Scientist: The target is the Spore coat protein U domain-containing protein from Acinetobacter.

Target sequence: MKKLLLLILSLSAYSIANAGFNILNTPEVISVGRCHMGYCSWSKSISTKIISETSKNVLLEATLLGGTSEFDPEDSRGGDQDIRWDKKPHKLIINCSYTKPSVGSGSQLTILDFSSEDGMPAVYDSDISVYFKYCHSYTDNGDAPKEFGYIN

Starting minibinder: PPPPVTPREAAADARKNLPLVVGDARRFDRLEAATASGDRGAFESARRFLRDAKDEAERRERERGEDLPLRIITIDILLSEVDEALAAL

Modelled complex:
Amino acid sequence: MKKLLLLILSLSAYSIANAGFNILNTPEVISVGRCHMGYCSWSKSISTKIISETSKNVLLEATLLGGTSEFDPEDSRGGDQDIRWDKKPHKLIINCSYTKPSVGSGSQLTILDFSSEDGMPAVYDSDISVYFKYCHSYTDNGDAPKEFGYIN
Amino acid sequence: PPPPVTPREAAADARKNLPLVVGDARRFDRLEAATASGDRGAFESARRFLRDAKDEAERRERERGEDLPLRIITIDILLSEVDEALAAL
């Protein structure tokens, strides 16, 4: 078996494939997660390691720093000025996938449900925020599942 | 969303990700040969191999406390692609 030749052929096939993701590999990218009950959660990127990549999926390990701020409900931008960052970073596993978008820590991934009618309220979602930050380089305040074509 | 994977793409993805799927280098050659030919029988054999590898990884986690989630996730991704390839053949 010529493993080196097969690897070269595989790389050529991947260069043609269109995965549809824009993987975040820049450190120090800050984004808000969930704002609830007077507080907002935050994340800051530290590093990204691609674990596996297929024509439809990118499985990655994100190292990130969590943070918290106070949130005034009368201030629409709330809390972004005084973030108290955690002392230690943590790791998440993220499966960038249009069919099984997933985030988790440790040994299990949770499939994200982007259905606005059934599952994940708009205020819920540090995991959704982190998914779109890492899989699509997206830190805006829009409806990312709709903007990127996961839902109608 | 991206289009369904072709049989050629599924074979290439399996070859690229096989080190995460198999713990034994000799099984790597068997899986790679099964995915390289591009016919339905080869993909059915690859699907069976990947299912068996998943069952073994889950058994190790259950019985030995081994932490193999990246292997199991990668196998599931490859199984999904093999199933799409079989639907196209």

Colleague: All structures and binding effects here are computed, so it would take experiments to confirm them.

Scientist: What does P1M+E81H do to the binder?

Colleague: Computed binding goes down. Originally, binder P1 in the N-terminal loop rests against target Y98, while E81 in helix 4 hydrogen-bonds to target T54. The mutant has no reliably predicted placement, and either substitution could be responsible.

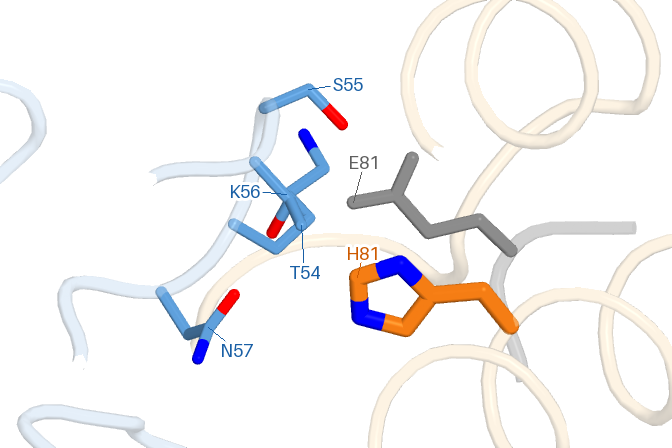
E81H near target T54, S55, K56 and N57, with the old side chain gray, the new one orange and target residues blue. Here and below, any dashes link polar atoms that lie close in one sampled model; only those that persist from model to model count as bonds in the text.

Scientist: How about E9L, in helix 1?

Colleague: It ranks lower than the start. Binder E9 only grazes target S55, yet with leucine the binding mode becomes uncertain. A polar side chain may suit this edge better.

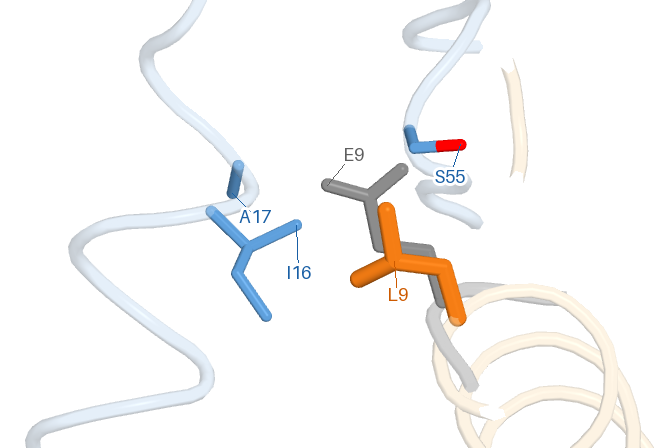
E9L with target I16, A17 and S55.

Scientist: And E9Q+E81P?

Colleague: The pair is predicted to be deleterious, with no dependable docking. It alters both the light touch on target S55 and the side chain that hydrogen-bonds to target T54. Proline could distort helix 4, but its effect cannot be separated from that of E9Q.

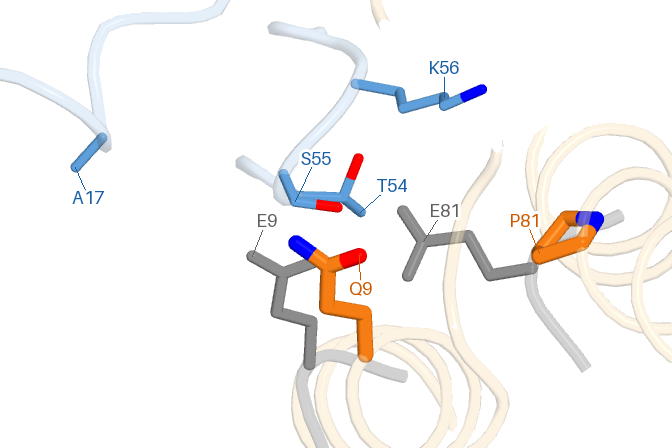
E9Q+E81P with target A17, T54, S55 and K56.

Scientist: What happens with T74N, in helix 4?

Colleague: Computed binding drops. Binder T74 lightly contacts target S52 and L59, whereas the mutant cannot be placed with confidence. Threonine's hydroxyl and methyl groups may match that polar and nonpolar pair better than an amide does.

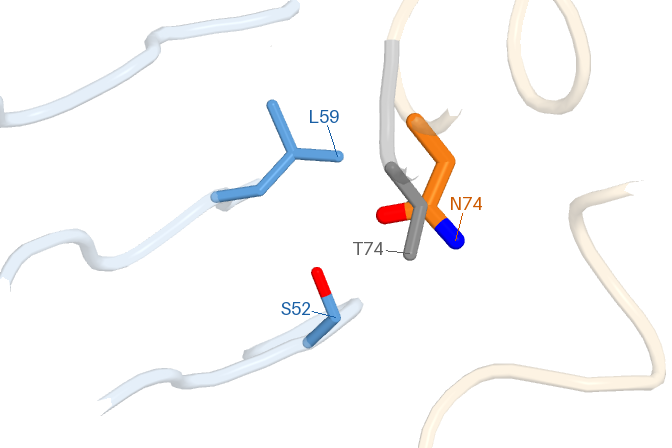
T74N beside target S52 and L59.

Scientist: What about L78V, on the same helix?

Colleague: This mutant also ranks below the start. Binder L78 just brushes target T54, and valine leaves the complex poorly defined. So slight a contact explains little, though valine's shorter reach or lower helix propensity might matter.

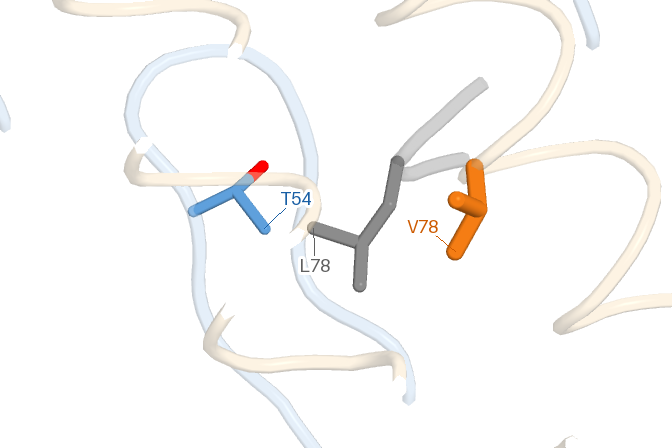
L78V beside target T54.

Scientist: And L70E?

Colleague: Computed binding goes up sharply, making this the best design so far. In helix 4, leucine lies against target I51 and I93. Glutamate keeps the I51 contact and forms a salt bridge with target K49, despite sitting near the like charge of target E61. Binder P69 and I73 now meet target I93, and binder I72 reaches target S107. The gain may reflect both the charge pairing and this repacking.

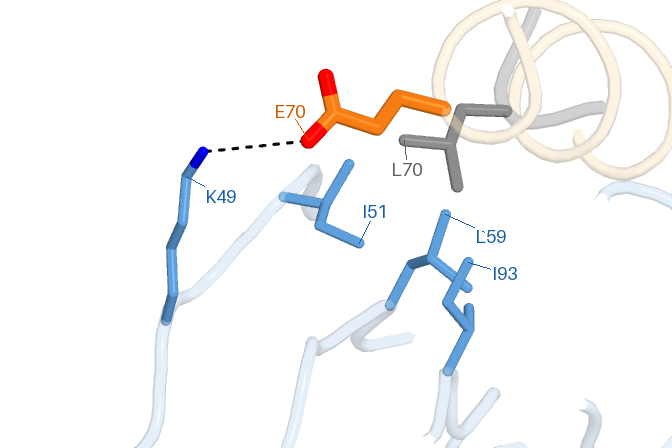
L70E among target K49, I51, L59 and I93.

Scientist: With L70E in place, what does P3A+E81D do?

Colleague: It is predicted to be beneficial, and both substitutions are kept. Binder position 3 hydrogen-bonds to target K56 through its backbone, which alanine preserves. The shorter D81 gives up the hydrogen bond to target T54 and hardly reaches it. These contacts do not explain the gain, and neither substitution can be credited alone.

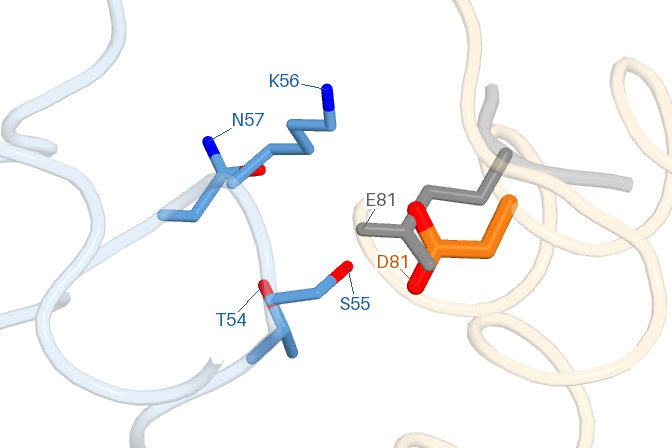
E81D near target T54, S55, K56 and N57.

Scientist: How does A10L+P69S compare?

Colleague: It ranks lower than the best design so far. Position 10 in helix 1 has no stable target contact either way. P69 in helix 4 nestles against target I93, G106 and S107, while serine only skims S107. Binder E61 and I72 also lose target S107, and binder I73 loses target I93.

Binder E70, I77 and S80 gain contacts with target K49, N95 and K100, respectively, apparently without compensating. Lost packing around the proline is a plausible cause, although A10L may contribute.

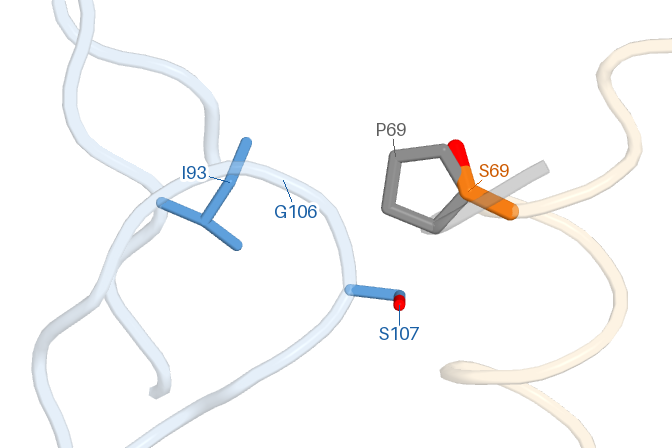
P69S with target I93, G106 and S107.

Scientist: What comes of A14V+T35I?

Colleague: Computed binding goes up, and the pair carries forward. Neither position, in helices 1 and 2 respectively, holds a target contact before or after. Elsewhere, binder P2 gains packing against target K56, and binder E61 loses its hydrogen bond to target S107. The larger hydrophobic side chains might adjust the binder's own packing, but the contacts give no clear explanation.

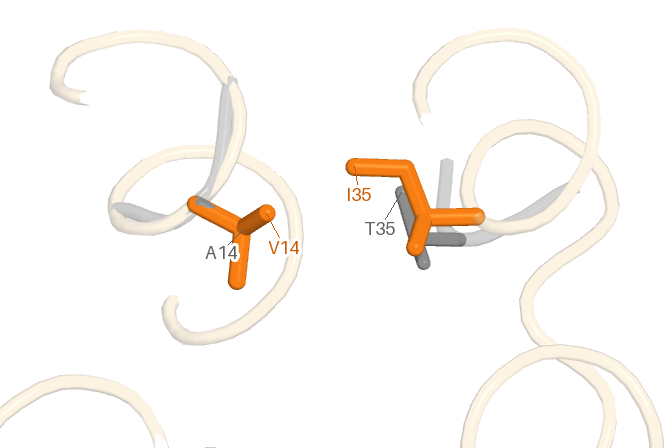
A14V+T35I, with no target residue close enough to draw.

Scientist: And E44R+F49M, in helix 3?

Colleague: That is predicted to be neutral, so it is not adopted. Old and new residues alike lack persistent target contacts, which may be why a charge reversal and the loss of an aromatic ring are tolerated together.

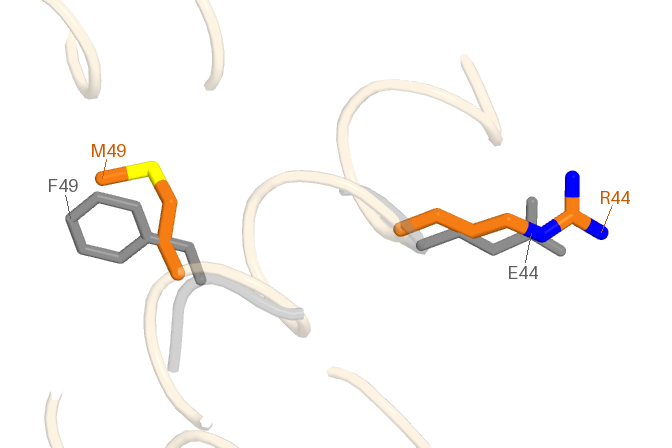
E44R+F49M, with no target residue in drawing range.

Scientist: What does S80G do?

Colleague: The ranking is about the same, and serine stays. Glycine can loosen a helix, but no cost is evident at this helix 4 position, where neither residue consistently engages the target.

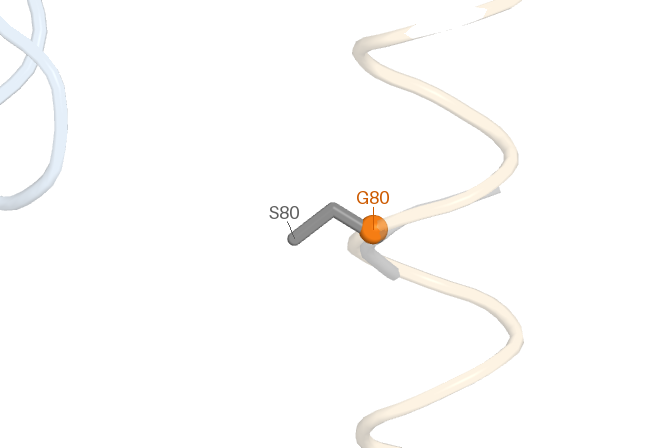
S80G, with no target residue near enough to show.

Scientist: And the combination E63D+S80G?

Colleague: Computed binding is essentially unchanged, so neither is kept. E63D shortens an acidic side chain in helix 3, and both positions remain without a lasting target contact. Binder E61 regains its hydrogen bond to target S107, to no apparent benefit.

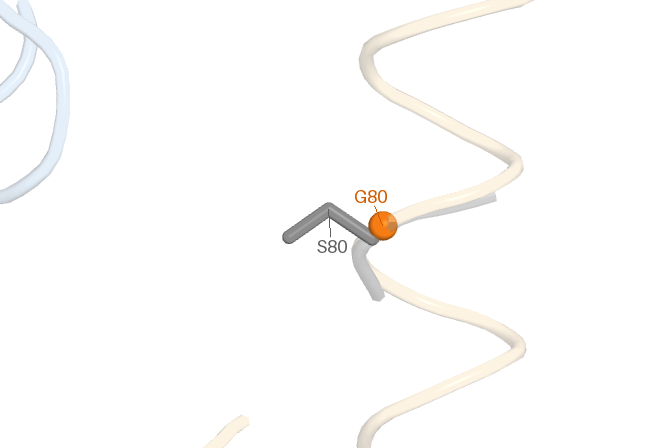
S80G in the E63D+S80G mutant, with no target residue close enough to draw.

Scientist: How does E84R fare?

Colleague: It ranks far lower. E84 in helix 4 lightly touches target K56, while arginine finds no steady partner. The binder shifts, with its P2 and V5 losing target K56 and its P69 losing target I93. Replacing a negative charge with a positive one near that lysine plausibly causes repulsion.

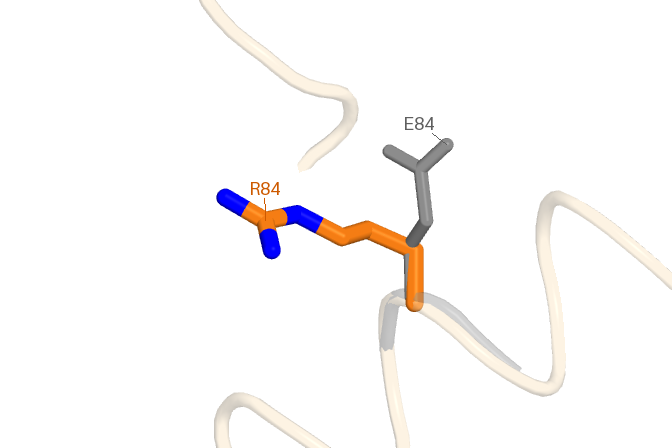
E84R, with the old binder laid onto the new pose and no target residue close enough to draw.

Scientist: What about S45Q+L78I?

Colleague: Computed binding goes down. Position 45 in helix 3 has no regular target contact with either residue, and binder I78 grazes target T54 much as leucine does, so the contacts leave the loss unexplained. Valine and isoleucine both branch at the beta carbon, which may suit helical position 78 poorly, but S45Q could also play a part.

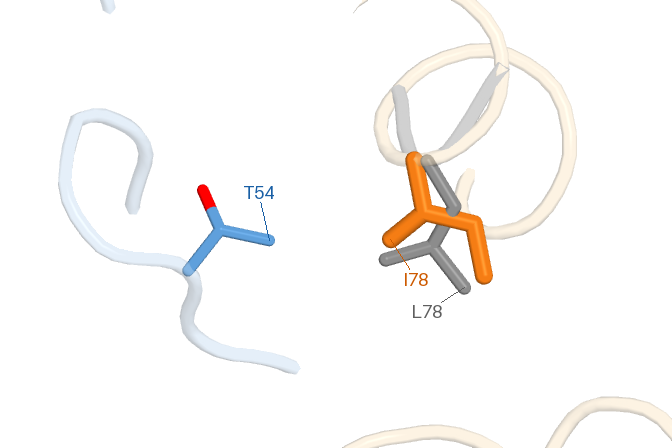
L78I beside target T54.

Scientist: And D13F+I73S?

Colleague: It is predicted to be strongly deleterious. D13 in helix 1 sits against target T54 and S55, hydrogen-bonding to the backbone and side chain of S55. I73 in helix 4 contacts target L59, I93, S107 and L109. Phenylalanine cannot make those hydrogen bonds, and serine offers little to a largely hydrophobic patch. The mutant has no trustworthy placement, and either loss could be the reason.

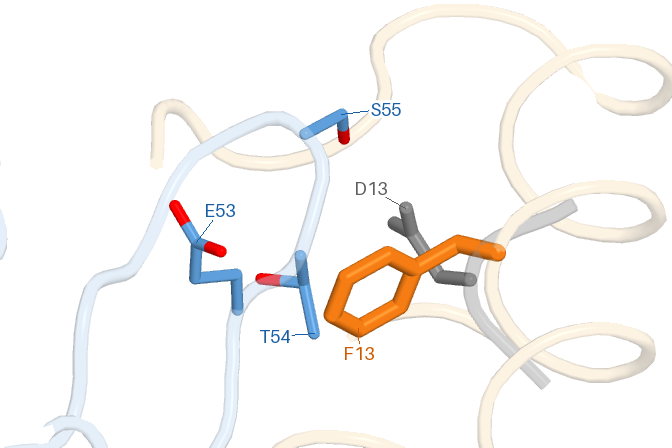
D13F near target E53, T54 and S55, with the mutant laid onto the earlier design's pose.

Scientist: Which design ranks highest overall?

Colleague: The one carrying P3A+A14V+T35I+L70E+E81D. It ranks far higher than the start, and its interface is predicted with confidence.

Its sequence is: PPAPVTPREAAADVRKNLPLVVGDARRFDRLEAAIASGDRGAFESARRFLRDAKDEAERRERERGEDLPERIITIDILLSDVDEALAAL

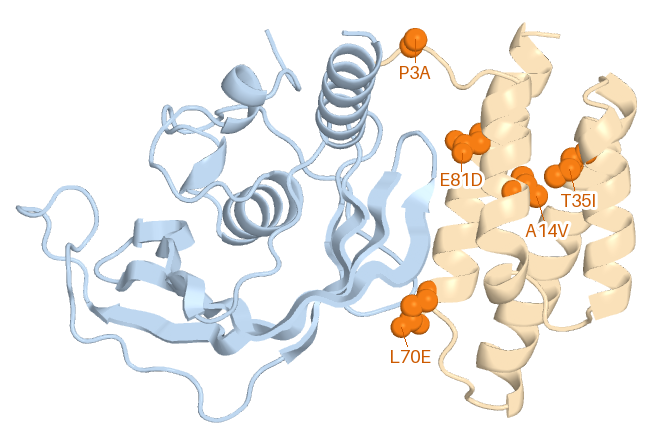
The final complex, with the target pale blue, the binder pale orange and side chains that differ from the start as orange spheres.

Scientist: So what does this target want from a binder?

Colleague: The predictions favor nonpolar packing from helix 4, with P69, I72 and I73 covering the patch formed by target L59, I93, G106, S107 and L109, and I77 against target T54 and N57. Beside these, they prefer glutamate to leucine at binder position 70, although its salt bridge to target K49 is absent from the final model. At binder position 74 they favor threonine, which ends up hydrogen-bonded to target S52.

Helix 1 supplies polar partners: D13 hydrogen-bonds to target S55, K16 pairs with target E53, and N17 bonds to that residue's backbone. In the binder's N-terminal loop, P2, V5 and the A3 backbone hold target K56, with P2 also against target Y98.

The predictions argue against arginine at binder position 84, leucine at 9, asparagine at 74 and probably beta-branched residues at 78. Serine at 69 or 73, phenylalanine at 13, and histidine or proline at 81 also look risky, though that evidence comes only from paired substitutions.